Biochemist: The nanobody covers a strand, nearby loops and two helices on its target, UPF0235 protein E6I44_11725 from a Chloroflexota bacterium. Numbering is sequential along each chain.

Target: MLALRRDGERVTFTIRVTSRAAANSVGGERDGALLVRVSAPPVEGKANRAVIVLLAEALGLPKSAVRVERGTTARTKRVSVPRDAEAALQRLTK

Starting nanobody: QVQLVESGGGLVQAGGSLRLSCAASGRTDSIHNMGWFRQAPGKEREFVAAILWIVGRTYYADSVKGRFTISRDNAKNTVYLQMNSLKPEDTAVYYCAASKNVPMGFRASDYDYWGQGTQVTVSS

A model of the two together, with the target as the first chain:
């Protein structure tokens, strides 16, 4: 089950990032975190940009609506999106 | 664990239309992306169209933009491919595909489940 925190107009959740993957993708859940795979190396900035683009695409959001809040250099990151994307977010964890 | 069944293929004259359907059954709550690929004899399987299941965003190969429309019926776990202004070059076996993930790039290797295919033949 995805661990969510609802903060006003946004929801915050945890992602687990696998870097240097064969391709970028998102889907599934492990230990309360959404699973994200990126081909980018685990260098700050590159992995975060790939995560933002991927989640924006998967959730039907503009890139500016997806924020990496904490863990910018870590494999486990805190991310926020607008609250009305919560249902789509929960579906991705299936 | 997911079964995909295509229907709606057939023979049609150039300029005509066909509508393909793909019904998903089994553990469909894990599917986030459904799409269509096609394979002509002697060629690689190529991407045609995809729809993100949850948000409904659609994607098309350049060769079919403006002529083909992918859509979905969530209640029936079914995607459709409306193919208009068909050309002989559209002749192929059309495959429905589904993925547990939302990939970038829509490559055949990104899809986990495949249908058996339905033949579309466009005559001159």
């Amino acid at each position: 089950m995805l661990a969510l925190r609802r903060d006003g107009e946004r929801v915050t959740f945890t992602i687990r990032v696998t870097s240097r993957a064969a391709a970028n993708s998102v889907g599934g859940e492990r230990d309360g975190a959404l699973l994200v795979r990126v081909s980018a190396p685990p260098v700050e900035g590159k992995a975060n940009r790939a995560v933002i683009v991927l989640l924006a695409e998967a959730l039907g959001l503009p890139k500016s609506a997806v924020r990496v809040e904490r863990g910018t250099t870590a494999r486990t990151k805190r991310v926020s999106v607008p609250r009305d994307a919560e249902a789509a977010l929960q579906r991705l964890t299936k | 664990q997911v079964q995909l069944v295509e229907s709606g293929g057939g023979l049609v004259q150039a300029g005509g239309s066909l509508r393909l359907s793909c019904a998903a059954s089994g553990r469909t709550d894990s599917i986030h992306n459904m799409g269509w690929f096609r394979q002509a004899p002697g060629k690689e399987r190529e991407f045609v169209a995809a729809i993100l299941w949850i948000v409904g965003r659609t994607y098309y190969a350049d060769s079919v933009k403006g002529r083909f429309t992918i859509s979905r019926d969530n209640a029936k776990n079914t995607v459709y491919l409306q193919m208009n202004s068909l050309k002989p070059e559209d002749t192929a076996v059309y495959y429905c595909a589904a993925s547990k993930n939302v990939p970038m790039g829509f490559r055949a290797s990104d899809y986990d489940y495949w249908g058996q295919g339905t033949q579309v033949t466009v005559s001159s």

Structural biologist: Structures and outcomes alike are computed, so every verdict on binding is a prediction. Each round makes replacements in the nanobody and compares the result with the incumbent, the best design so far.

Biochemist: CDR2's L52 grazes the target's E57 and A58. Is predicted binding worse or better with L52->Q?

Structural biologist: Far worse, with no reliable pose. Such light contacts don't explain it; perhaps leucine supports the loop's shape.

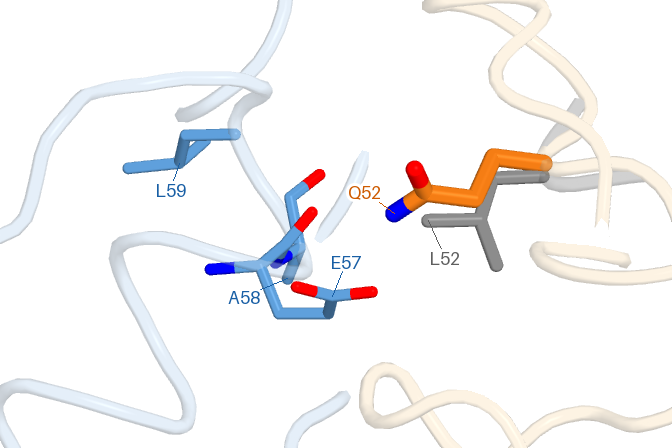
L52->Q laid onto the earlier pose by target E57, A58 and L59, with the old side chain gray, the new orange and the target blue. In every panel, a dashed line is a polar contact in that particular model; the description keeps to bonds found in a majority of the models.

Biochemist: In CDR3, N101 rests on the target's V26 and hydrogen-bonds to R37, G105 has no steady contact, and D110 brushes A23. Does N101->R, G105->D, D110->F outperform the incumbent?

Structural biologist: Yes, in the prediction, and all three carry forward. R101 hydrogen-bonds to the target's S25 and lies against S25 and V26, despite R37's like charge nearby. D105 grazes A23, while F110 packs against it. Broader coverage may help, but the credit can't be divided.

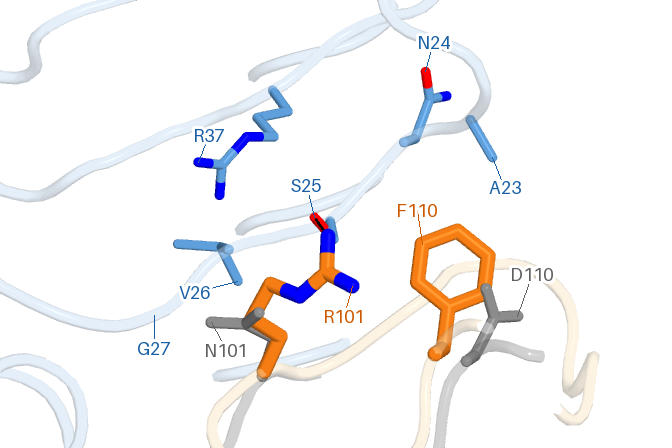
N101->R and D110->F with target A23, S25, V26 and R37.

Biochemist: S30 brushes the target's K94, I54 packs against A88, R91 and L92, and R101 holds S25 and V26. Does S30->R, I54->G, R101->L compromise recognition?

Structural biologist: Yes, severely in the model, which finds no credible pose. Added positive charge near K94, lost packing or a lost hydrogen bond could each contribute.

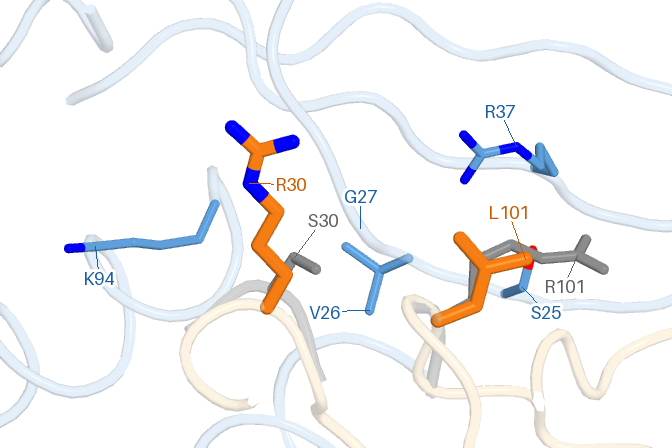
R101->L and S30->R with target S25, V26, R37 and K94.

Biochemist: R57 forms a salt bridge with the target's E57, R101 bonds to S25, and D105 skims A23. Up, down or flat after R57->A, R101->Y, D105->G?

Structural biologist: Predicted binding is sharply down, and the pose is uncertain. Losing the salt bridge is one plausible cause among three changes.

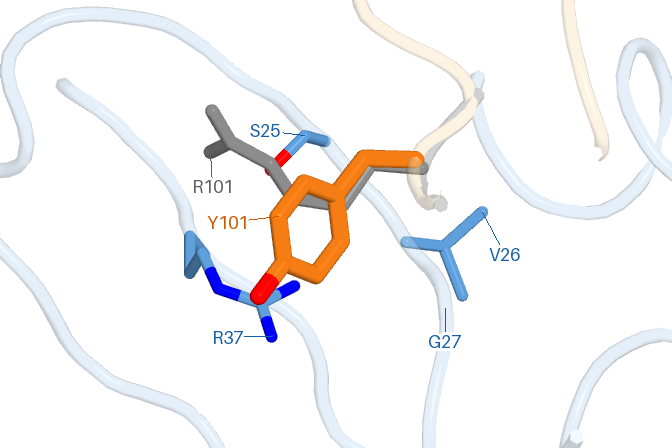
R101->Y with target S25, V26, G27 and R37.

Biochemist: CDR1's H32 packs on the target's L92 and hydrogen-bonds to the L92 and K94 backbone; L52 grazes E57. Can you tell me whether binding gets worse or better with H32->R, L52->H?

Structural biologist: Much worse, most likely; no convincing complex emerges. Arginine may suit this positively charged tail poorly, though a polar residue at 52 has already fared badly alone.

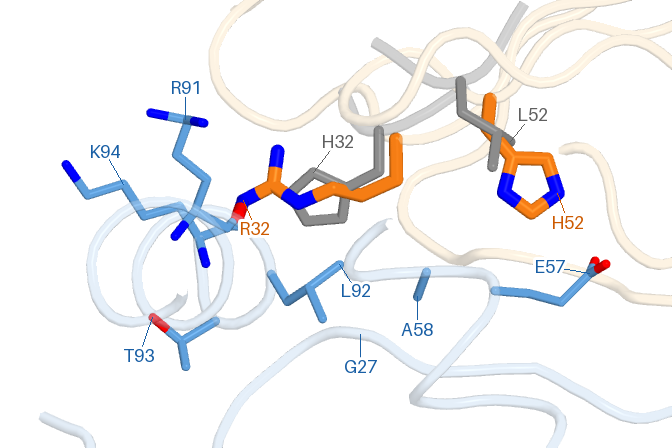
H32->R and L52->H with target E57, R91, L92 and K94.

Biochemist: S30 skims the target's K94, I31's backbone bonds to R91, and I54 sits against A88, R91 and L92. Is binding worse or better with S30->D, I31->E, I54->G?

Structural biologist: Far worse, as modelled, with no dependable pose. Acids might seem to complement R91 and K94, but any benefit could be masked by glycine loosening CDR2.

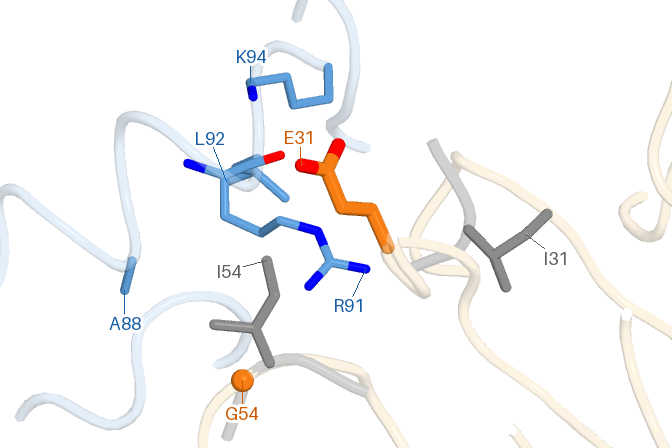
I31->E and I54->G laid onto the earlier pose by target A88, R91, L92 and K94.

Biochemist: V55 nestles against the target's L59 and G60. Does V55->M outperform the incumbent?

Structural biologist: No, it is predicted to underperform badly, and can't be placed with confidence. This helix end probably favors a compact, branched side chain over a long, flexible one.

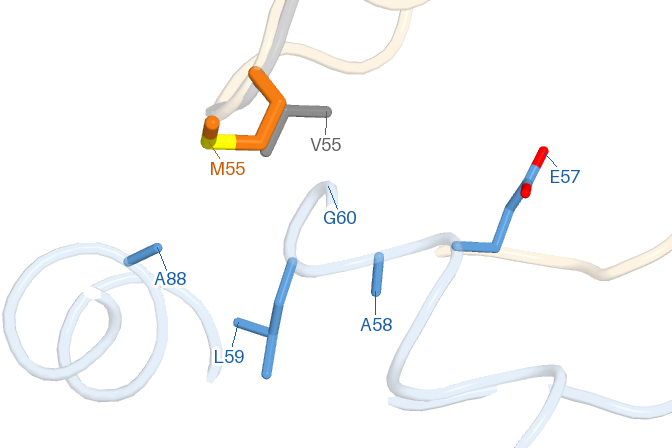
V55->M with target A58, L59 and G60.

Biochemist: R57 pairs with the target's E57, Y59 hydrogen-bonds to it, and R101 bonds to S25. Does R57->L, Y59->F, R101->K compromise recognition?

Structural biologist: Yes, heavily in the prediction, leaving no trustworthy pose. Neither leucine nor phenylalanine can hydrogen-bond to E57's carboxylate, a likely cost, though lysine's effect isn't separable.

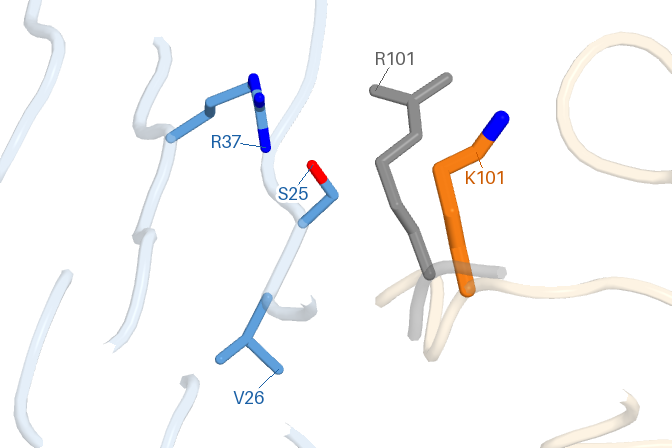
R101->K with target S25, V26 and R37.

Biochemist: W53 only brushes the target's R91. Up, down or flat after W53->Y?

Structural biologist: Down, by the prediction. Tyrosine makes no steady contact, and the nanobody's D29 loses its backbone hydrogen bond to R91. The larger ring may help position that arginine.

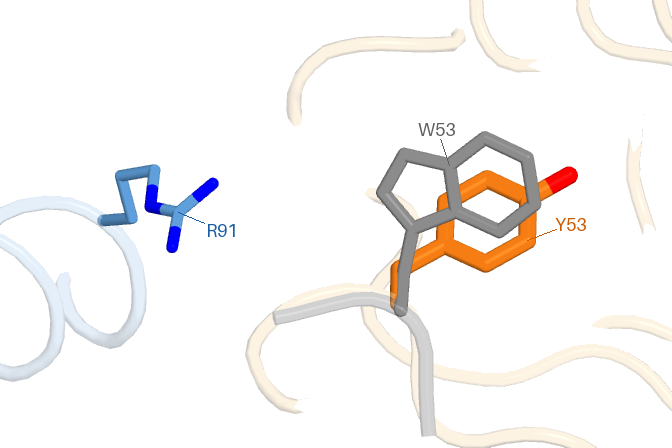
W53->Y with target R91.

Biochemist: R57 pairs with the target's E57. M104 packs against N24, L54 and E57, and shares a backbone hydrogen bond with N24. Does binding get worse or better with R57->K, M104->F?

Structural biologist: Much worse, most likely, with the pose unresolved. Lysine keeps the charge but lacks arginine's geometry, and a rigid ring may not fit methionine's place. Either could be responsible.

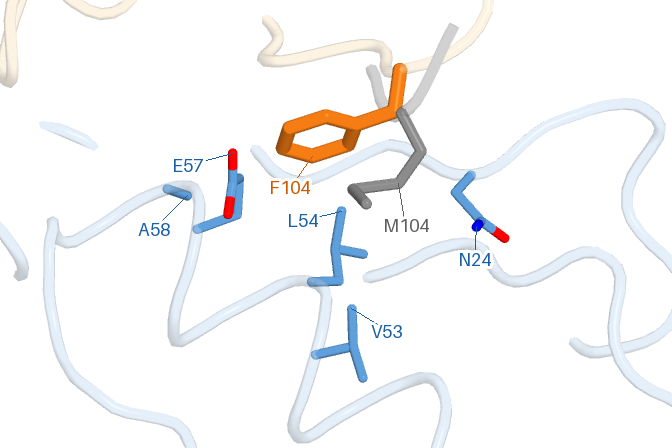
M104->F with target N24, L54, E57 and A58.

Biochemist: P103 lightly touches the target's N24 and S25. Is predicted binding worse or better with P103->V?

Structural biologist: Far better, so it carries forward. V103 packs against the target's S25, V102 gains packing on V26, and D105 on A23. M104 gives up its N24 and L54 contacts, including the backbone bond. Removing proline's constraint may let CDR3 settle along the strand.

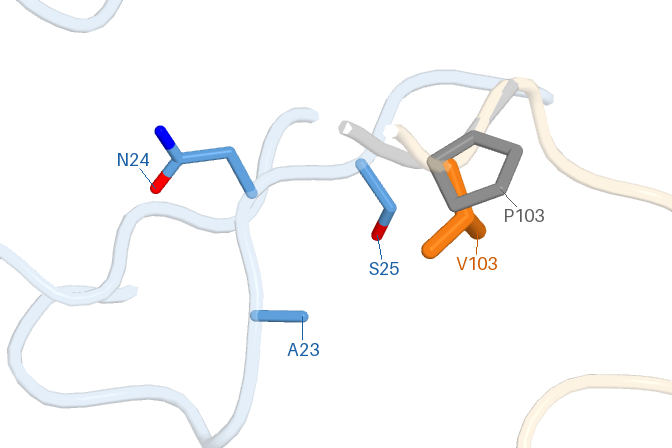
P103->V with target A23, N24 and S25.

Biochemist: S30 grazes the target's K94, and V55 meets L59 and G60. Does S30->I, V55->I outperform the incumbent?

Structural biologist: No, they are predicted to perform alike, so the incumbent stays. I30 packs on K94, while I55 keeps L59 but loses G60, possibly an even trade.

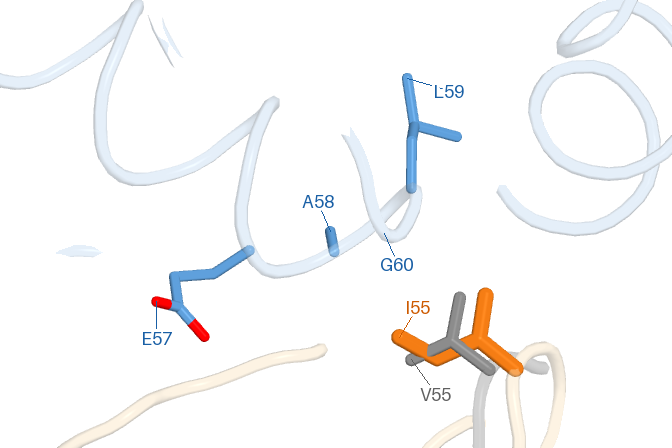
V55->I with target A58, L59 and G60.

Biochemist: N33 has no steady contact, and I54 leans on the target's A88, R91 and L92. Does N33->Q, I54->A compromise recognition?

Structural biologist: No, predicted recognition improves, and both join the incumbent. Q33 stays clear of the target, and A54 packs only on A88. W53 now packs against R91 and M104 regains its N24 backbone bond, though the nanobody's R107 loses a bond to the target's A22 backbone. Alanine may make room for tryptophan, but neither replacement is tested alone.

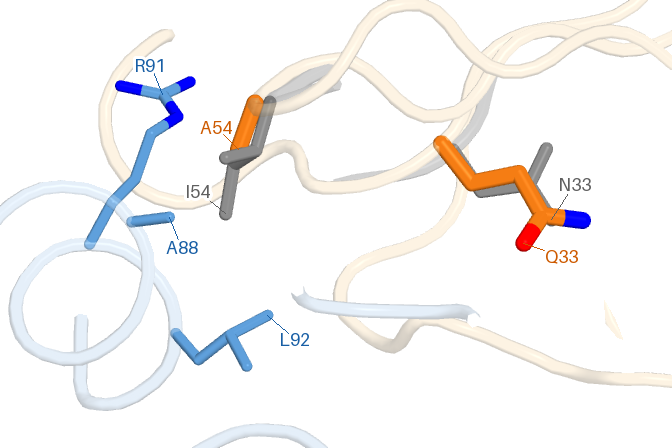
I54->A and N33->Q with target A88, R91 and L92.

Biochemist: R101 now hydrogen-bonds to the target's S25 and the backbone of S25, G27 and L35, packing along S25 to G27 and against R37. Up, down or flat after R101->N?

Structural biologist: Flat, as computed, so arginine stays. Asparagine packs on V26 and hydrogen-bonds to R37. Relief from charge repulsion may offset the lost contacts.

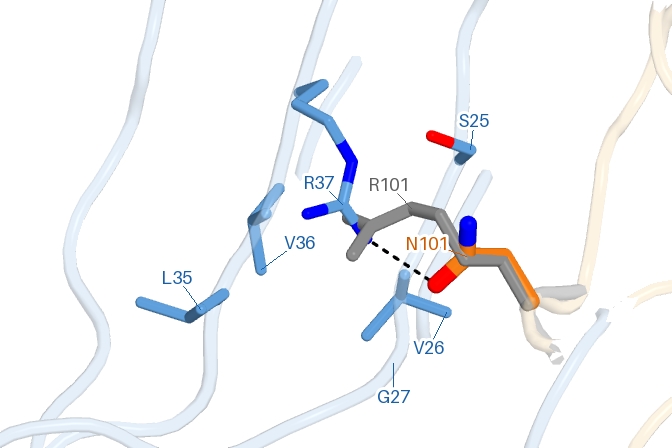
R101->N with target S25, V26, G27, L35 and R37.

Biochemist: H32 packs on the target's R91, L92 and K94, bonding to the backbone of the latter two. V55 covers A58 to G60. Does binding get worse or better with H32->N, V55->I?

Structural biologist: Most likely neither, and the incumbent stands. N32 bonds to R91's backbone and packs on R91 and L92; I55 keeps only L59. R57 adds a bond to the target's E57 backbone, and V102 reaches L92. Gains and losses seem to balance.

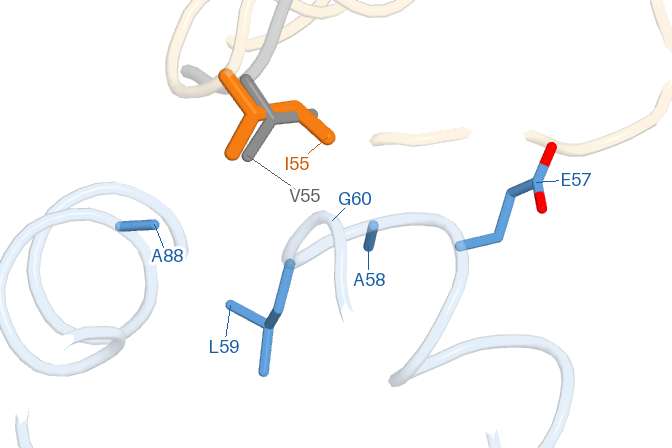
V55->I with target A58, L59 and G60.

Biochemist: R101 still spans the target's S25 to G27, L35 and R37. Is predicted binding worse or better with R101->S?

Structural biologist: Worse. Serine merely skims S25 to G27, and the nanobody's A54 loses its packing on A88. Serine is probably too short for the bonds that arginine or asparagine makes.

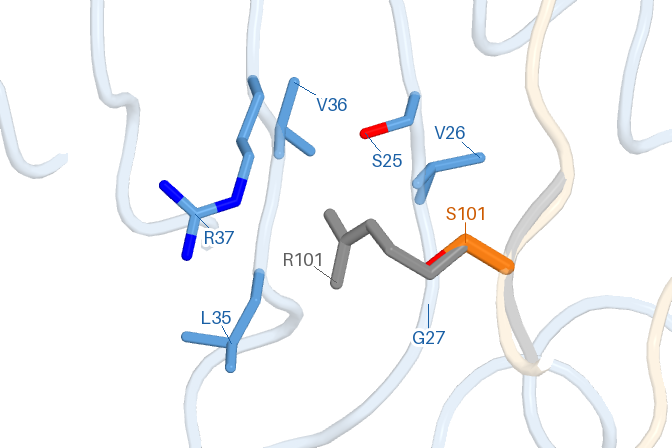
R101->S with target S25, V26, G27, L35 and R37.

Biochemist: Which design comes out best overall?

Structural biologist: The one with N33->Q, I54->A, N101->R, P103->V, G105->D and D110->F. Its predicted binding is far better than the start's, and its interface is modelled with confidence.

Final nanobody: QVQLVESGGGLVQAGGSLRLSCAASGRTDSIHQMGWFRQAPGKEREFVAAILWAVGRTYYADSVKGRFTISRDNAKNTVYLQMNSLKPEDTAVYYCAASKRVVMDFRASFYDYWGQGTQVTVSS

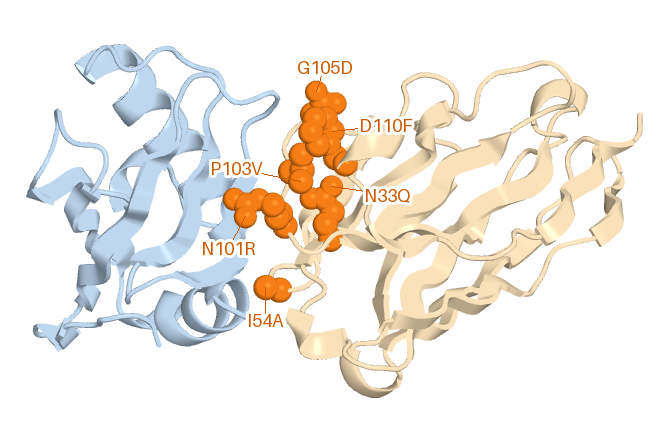
The whole final complex, target pale blue and nanobody pale orange, with side chains that differ from the start as orange spheres.

Biochemist: So what does this target want from a binder?

Structural biologist: The predictions favor a CDR3 lying along the target's A22 to G27, with backbone bonds from 102 and 104, valine rather than proline at 103, and a hydrogen-bonding residue with enough reach at 101, arginine or asparagine. F110 covers A22 and A23, though its own contribution is untested.

On the first of the two helices, they favor the nanobody's R57 and Y59 as partners for the target's E57, and valine or isoleucine at 55 against L59. Around the target's A88 to K94, they favor tryptophan at 53, histidine or asparagine at 32, and alanine at 54, tested only alongside Q33.

They argue against glutamine at 52, tyrosine at 53, methionine at 55 and serine at 101. Replacing R57 or putting glycine at 54 also looks risky, although that evidence comes only from combined replacements.